# Minibinder mutations against an SRPBCC family protein

The target was an SRPBCC family protein from the Terrabacteria group, possibly one domain of it. Its site combined a helical stretch with neighbouring strands and a loop, presenting methionines and other hydrophobic residues among acidic and polar ones.

Target sequence: MVDFSYSTETDINASPQAIFDIVSDLTRHPELAGSDEIKSVTQAPAGAVKAGTQIHADETVVMGDGSTMDLTADSIVVTYDPPKSFSWIVNPALPEQVRRMQWWFNLSSQDGGTKVVHEVEIDWGDIQHEMLIGLRDNYEQIRAGVVRSGMDKTLENLQRIAGA

Starting minibinder, 68 residues: SLEEIKKKLKKAAKSLSGAIFAYSKIEMKAEKAGDEEIAKEAEEILEALKEAYRKTKKILKKVEEKLQ

Here is the predicted structure of the unmutated complex.
């Protein structure tokens, strides 16, 4: 069951392929991420990104009260469907693995440009670790606002990058 | 009323779980800073919060059963 979700969208005056090339370039994620939480990214294997590409990120995660937490995250690309869709599942280094944290960029042609939909879903699953239960049950207060505003800012960054 | 008690117990459980998250962060930051005294005190409070949370969930379950 999805416990948290958010979707935001914008129209960008660039082709779907041009935008897909930006969002699927993992080396650009630190620049693209609107909350500035992604500090470095590496991928395995090197070279062309595809479904199954593994991602390692160093992050400084921000909470609603402005406090931070340093962590790493290992992710895997799930959807690689140029120029339409790019998605990945994030596995942050938490005391217990959550069922699914998944992010998308979905692109469609719009009169001379592209409609970009950016989405997140979090399914905590049957977590038992009491720290994570606290985070899940209080997500709106602890972190949801940072995630939503960060996603809106990511689309602003994408517009700026695509317009350069 | 039992309905009112149920609402207050749900709110209490949510607050306790939030405090558990906060103290988990306090403990981790104290350990990273090498402050063994603060880390140990934070862990003691964290365990007390976990126990209070578990007991609150037990009472909530009893109240929910009585309302059926």
């Amino acid at each position: 069951m999805v416990d948290f979700s958010y979707s935001t969208e914008t129209d960008i005056n660039a082709s779907p392929q041009a935008i897909f090339d930006i969002v699927s370039d993992l080396t650009r994620h630190p620049e693209l991420a609107g909350s500035d939480e992604i500090k470095s990214v590496t991928q395995a294997p090197a070279g062309a990104v595809k479904a199954g590409t593994q991602i390692h990120a160093d992050e400084t995660v921000v909470m609603g009260d402005g406090s931070t937490m340093d962590l790493t995250a290992d992710s895997i690309v799930v959807t690689y469907d140029p120029p339409k869709s790019f998605s990945w599942i994030v596995n942050p280094a938490l005391p217990e693995q959550v069922r699914r944290m998944q992010w998308w960029f979905n692109l469609s042609s719009q009169d001379g440009g592209t409609k970009v939909v950016h989405e997140v879903e979090i399914d905590w699953g049957d977590i038992q670790h009491e720290m994570l239960i606290g985070l899940r049950d209080n997500y709106e207060q602890i972190r949801a606002g940072v995630v939503r505003s960060g996603m809106d800012k990511t689309l602003e960054n994408l517009q700026r990058i695509a317009g350069a | 009323s039992l309905e009112e008690i149920k609402k207050k117990l749900k709110k209490a459980a949510k607050s306790l779980s939030g405090a558990i998250f906060a103290y988990s962060k306090i403990e981790m930051k104290a350990e990273k800073a090498g402050d063994e005294e603060i880390a140990k005190e934070a862990e003691e409070i964290l365990e007390a919060l976990k126990e209070a949370y578990r007991k609150t969930k037990k009472i909530l379950k009893k109240v929910e059963e009585k309302l059926q």

On the binder's first helix, Phe21 lay against target Met63, Met131, Gly134, Leu135 and Ile142, while Lys14 and Ser17 hydrogen-bonded to target Asn138. The second helix met target Glu130 and Ile133. All structures and effects on binding were computed, not measured. Each variant was built on and compared with the best design so far, called the reference.

## I20Q + F21L + M28I

Predicted affinity fell sharply with I20Q + F21L + M28I, and the variant could not be placed reliably. In the reference, binder Ile20 touched target Glu130, and both Phe21 and Met28 rested on target Met131. Reshaping these side chains together may have loosened the hydrophobic fit.

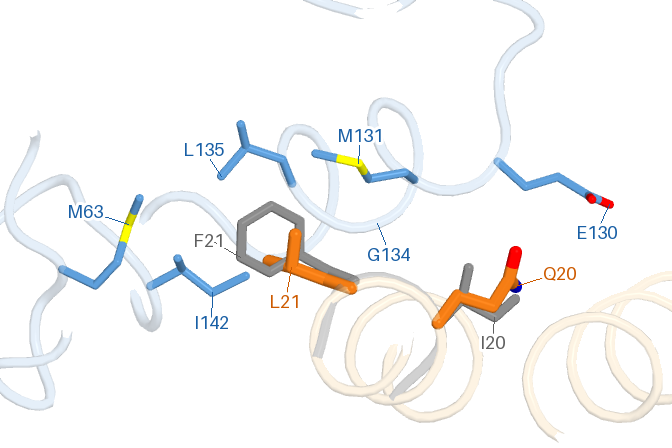
F21L and I20Q overlaid on the reference pose near target Glu130, Met131 and Leu135, with old side chains gray, new ones orange and target residues blue. Only one of the repeated predictions is pictured each time, with dashes for its possible hydrogen bonds; a bond that most other predictions lack is treated as absent in the text.

## S17G + I26L

S17G + I26L raised predicted affinity and became the reference. Binder Gly17 gave up serine's hydrogen bond and only grazed target Gly134 and Asn138, while Phe21 lost its Gly134 contact. Position 26 had no steady target contact before or after. The contacts did not explain the gain.

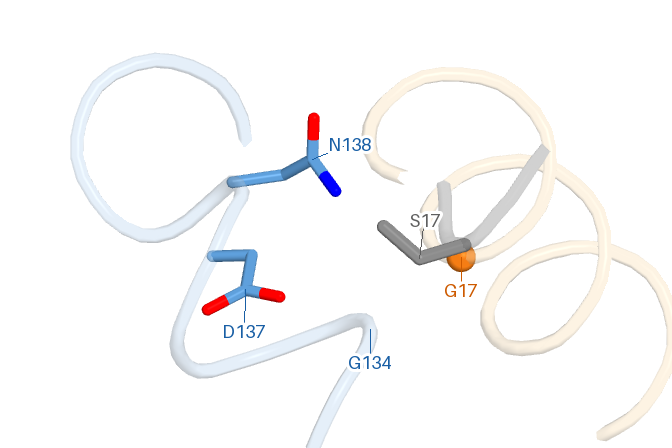
S17G beside target Gly134, Asp137 and Asn138.

## K14S + K29R + Y53F + R54W

The predicted effect of K14S + K29R + Y53F + R54W was strongly negative, with no dependable pose. Binder Arg54 had formed a salt bridge with target Glu130, which tryptophan cannot make. Disturbed hydrogen bonds to target Asn138 and Thr68 may also have contributed.

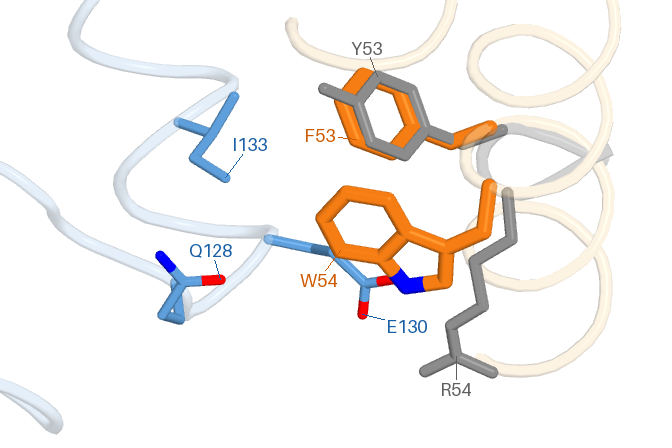
R54W and Y53F overlaid on the reference pose near target Glu130 and Ile133.

## K14T + S24M

K14T + S24M lowered predicted affinity steeply and left the binding mode uncertain. Threonine may have been too short to lie against target Asn138 as binder Lys14 had, or methionine too bulky where binder Ser24 met target Met131.

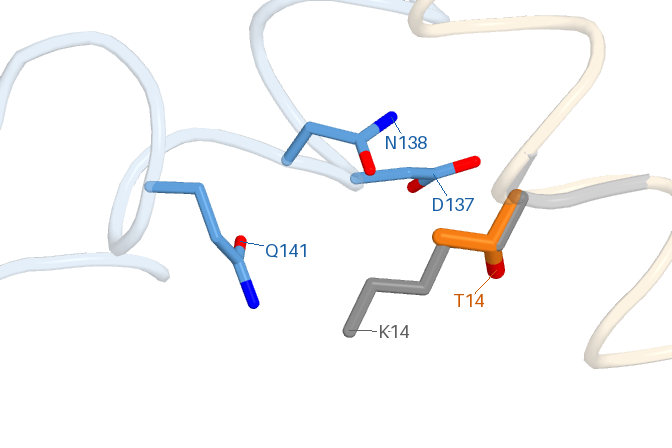
K14T overlaid on the reference pose near target Asp137, Asn138 and Gln141.

## K14L + G17K + K50R

With K14L + G17K + K50R, predicted affinity dropped far, and no reliable complex emerged. Binder Gly17 had sat by target Gly134 and Asn138, perhaps leaving no room for lysine. The other mutations replaced residues touching target Asn138 and Glu130.

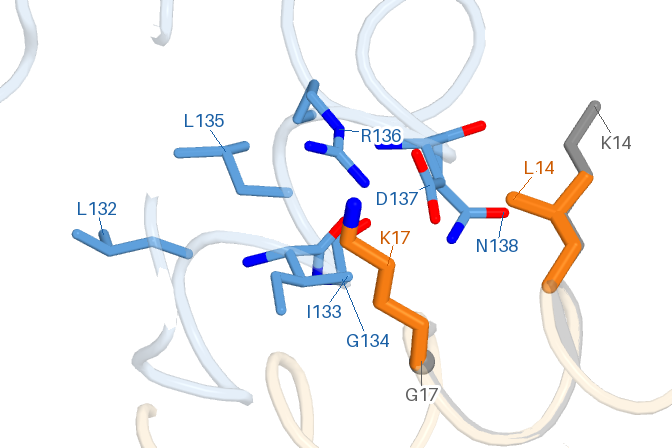
K14L and G17K overlaid on the reference pose near target Gly134 and Asn138.

## K14F + K29E + K32R

K14F + K29E + K32R had a large negative predicted effect and gave no trustworthy pose. The original lysines had engaged target Asn138, Thr68 and Asp70, respectively. Glutamate at binder position 29 may have suited the acidic surroundings poorly.

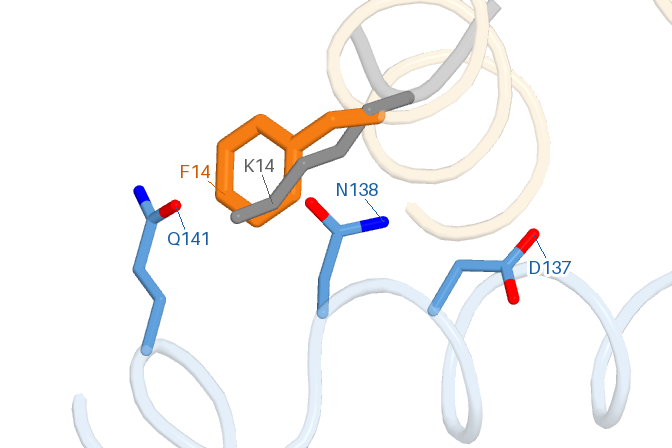
K14F with target Asp137, Asn138 and Gln141.

## K14D + F21L

Predicted affinity fell heavily for K14D + F21L, whose placement was unresolved. Aspartate may have been repelled by target Asp137, and leucine offered less surface than binder Phe21 for covering the hydrophobic patch.

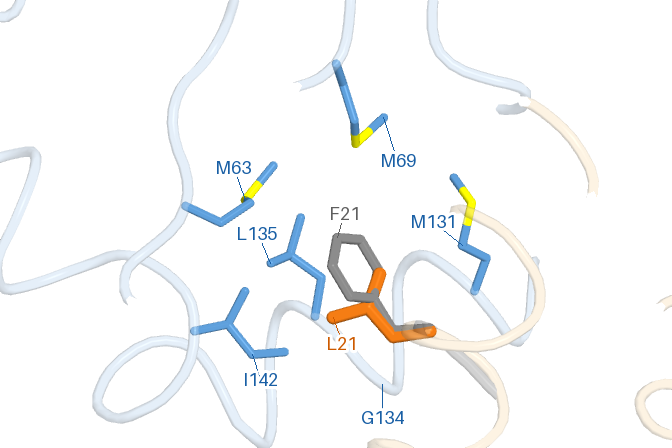
F21L overlaid on the reference pose near target Met63, Met131, Leu135 and Ile142.

## A22E + E51K + Y53R

Predicted affinity rose with A22E + E51K + Y53R, and all three were carried forward. Binder Tyr53 had rested against target Glu130 in the reference; Arg53 formed a salt bridge with it, a plausible but unisolated source of the gain. Binder Glu22 came close to the like-charged target Asp65, and position 51 still made no steady contact.

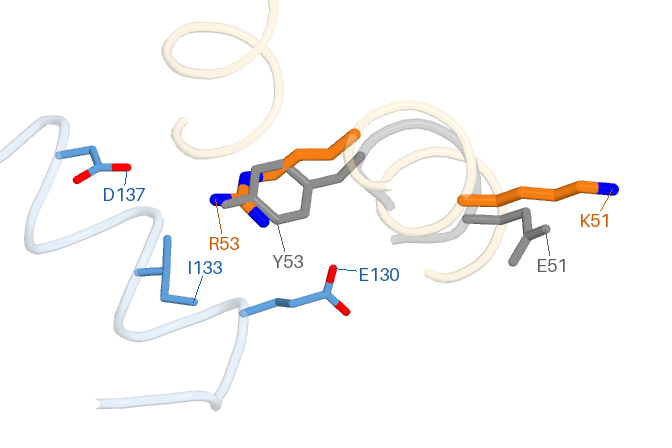
Y53R and E51K with target Glu130, Ile133 and Asp137.

## S24Q + K29H

S24Q + K29H sent predicted affinity sharply down, without a credible pose. Binder Lys29 only brushed target Thr68 in this reference, while Ser24 lay against target Met131. Like methionine earlier, glutamine may have crowded position 24.

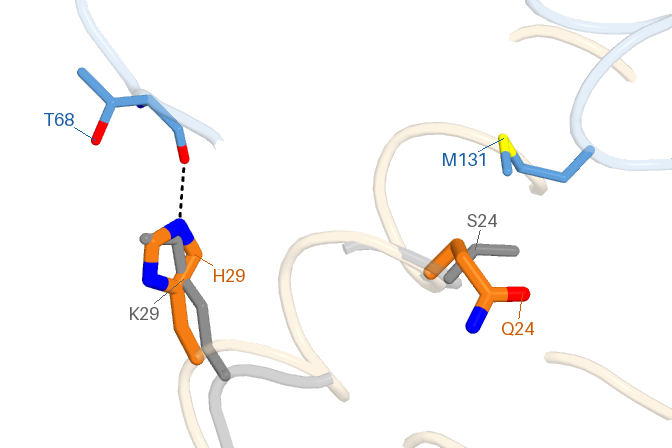
S24Q and K29H with target Thr68 and Met131.

## K14A + I20D + K29P + R53K

For K14A + I20D + K29P + R53K, the predicted effect was strongly negative and the complex uncertain. Aspartate put a negative charge where binder Ile20 had touched target Glu130, and proline could have distorted the first helix.

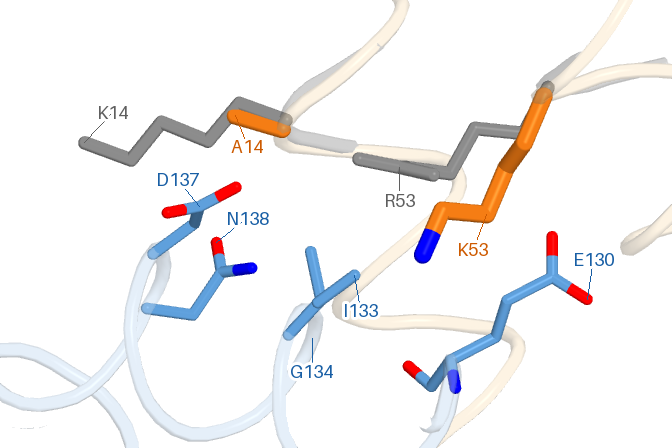
R53K and K14A overlaid on the reference pose near target Glu130 and Asn138.

## G18K + I20S + F21W + E22K

G18K + I20S + F21W + E22K produced a steep fall in predicted affinity, with no reliable placement. Binder Gly18 had skimmed target Gly134 and Asn138, and Phe21 had covered the hydrophobic patch. Larger residues may have fitted neither spot.

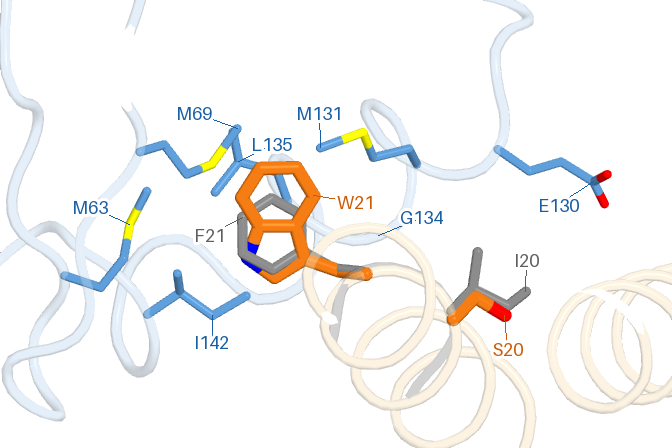
F21W and I20S overlaid on the reference pose near target Glu130, Met131 and Leu135.

## E22D + R54H

The predicted effect of E22D + R54H was negative. Binder Asp22 no longer approached target Asp65, which gained a salt bridge with binder Lys25. However, His54 lost the bridge to target Glu130, and binder Arg53 came near the like-charged target Arg136. These costs apparently outweighed the relief.

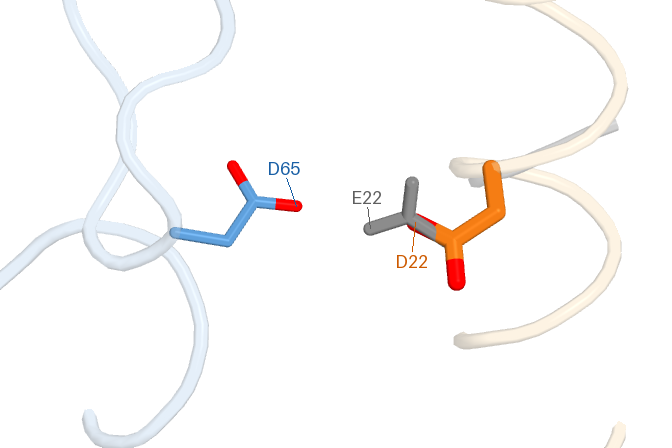
E22D beside target Asp65.

## G18H + F21Y + E22K + K29S

Predicted affinity fell greatly with G18H + F21Y + E22K + K29S. Binder His18 lay against target Asn138, Gln141 and Ile142 and hydrogen-bonded to Gln141. Yet binder Tyr21 lacked the contact with target Met63, Lys25 left target Met69, and neither Lys22 nor Ser29 held a steady contact. The methionine contacts may have mattered more than the new ones.

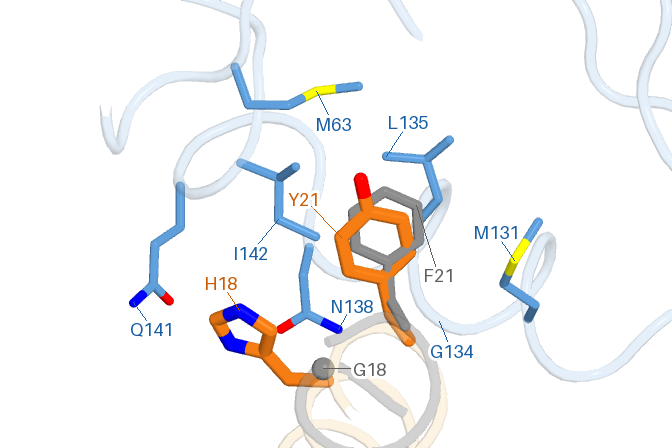
F21Y and G18H with target Met63, Asn138, Gln141 and Ile142.

## I20Y + E22H

I20Y + E22H left predicted affinity essentially unchanged and was not kept. Binder Tyr20 reached target Met131 as well as Glu130, and His22 traded the like-charge approach to target Asp65 for a light touch on Ile142. These seemingly helpful changes brought no clear net benefit.

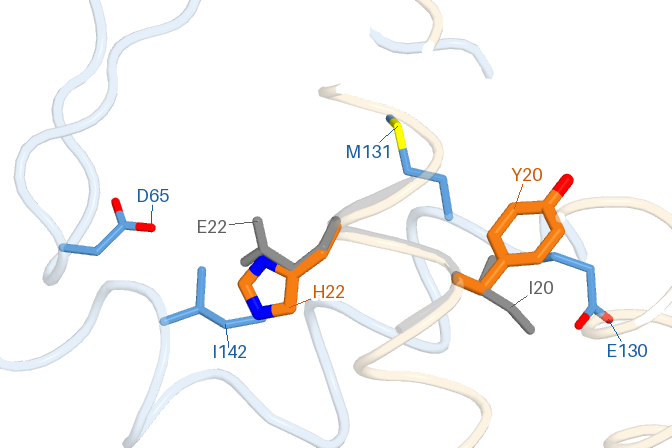
I20Y and E22H with target Asp65, Glu130, Met131 and Ile142.

## I20F + F21L + K32E

I20F + F21L + K32E cut predicted affinity severely and left the pose in doubt. Leucine again may have underfilled the space of binder Phe21, and Glu32 risked repulsion where lysine had lightly touched target Asp70.

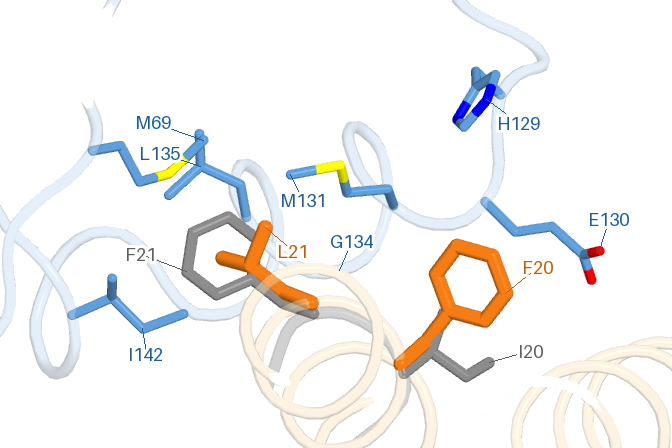
F21L and I20F overlaid on the reference pose near target Glu130, Met131 and Leu135.

## K14F + I20F

K14F + I20F had a strongly negative predicted effect, with no dependable complex. Since an aromatic residue had been tolerated at binder position 20, disruption of Lys14's contacts with target Asn138 was the likelier cause.

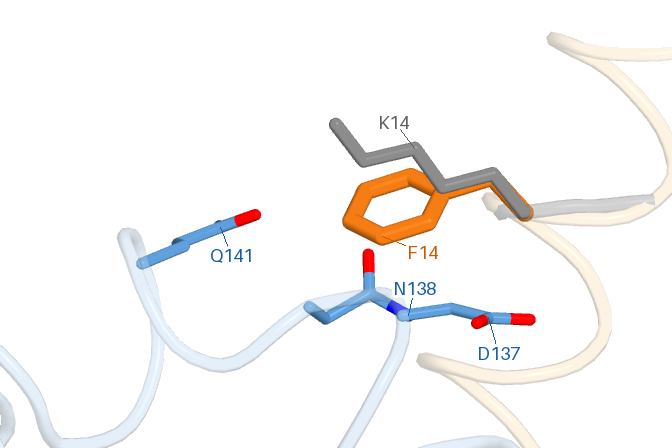
K14F overlaid on the reference pose near target Asp137 and Asn138.

## K14H + K50H

Predicted affinity plunged with K14H + K50H, and the binder's position was uncertain. The lysines had lain against target Asn138 and Glu130. Shorter, mostly neutral histidines probably matched this acidic stretch less well.

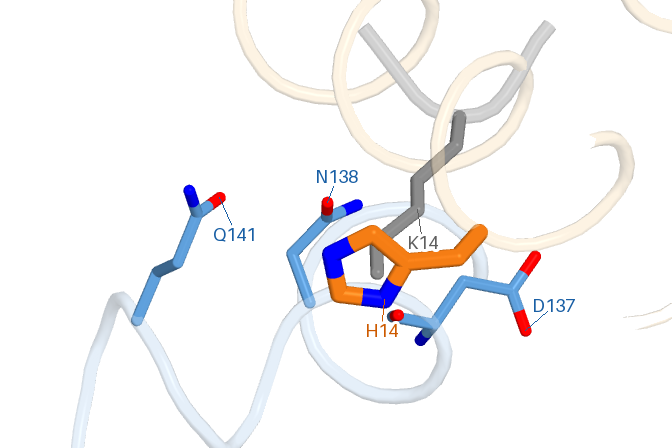
K14H with target Asp137, Asn138 and Gln141.

## K25L + K57Q + K58E + L67E

The predicted effect of K25L + K57Q + K58E + L67E was positive, making this variant the reference. Binder Leu25 lost lysine's hydrogen bond to target Ser67 but stayed against Met69, plausibly a better partner for a nonpolar side chain. The other three positions made no steady target contact before or after, though indirect contributions could not be excluded.

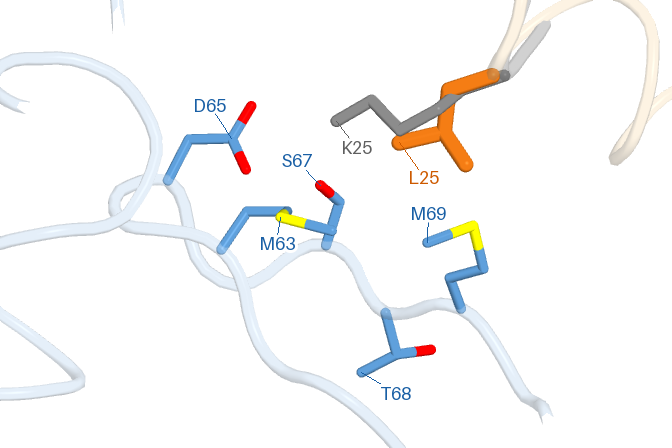
K25L with target Asp65, Ser67 and Met69.

## The resulting design

The best design combined S17G + A22E + K25L + I26L + E51K + Y53R + K57Q + K58E + L67E. Its interface was modelled with confidence, and its predicted affinity was far above that of the start.

Final sequence: SLEEIKKKLKKAAKSLGGAIFEYSLLEMKAEKAGDEEIAKEAEEILEALKKARRKTQEILKKVEEKEQ

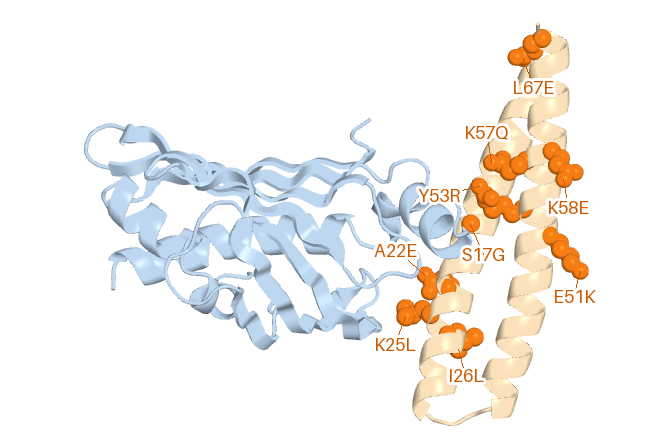
The final complex, with the target pale blue, the binder pale orange and side chains that differ from the start as orange spheres.

## What the predictions favored

The predictions favored a hydrophobic centre: binder Phe21 on target Met63, Met131, Leu135 and Ile142, a small Ser24 and Met28 on target Met131, and Leu25 on target Met69. Around it, they favored long, positive binder side chains: Lys14 at target Asp137 and Asn138, Lys29 at Thr68, Lys32 at Asp70, and Lys50, Arg53 and Arg54 around Glu130.

They argued against replacing binder Lys14 or Phe21, adding bulk at positions 17, 18 or 24, placing acids at 20, 29 or 32, and removing the Arg54 salt bridge. Because every variant carried several mutations, these preferences remained inferences from combinations.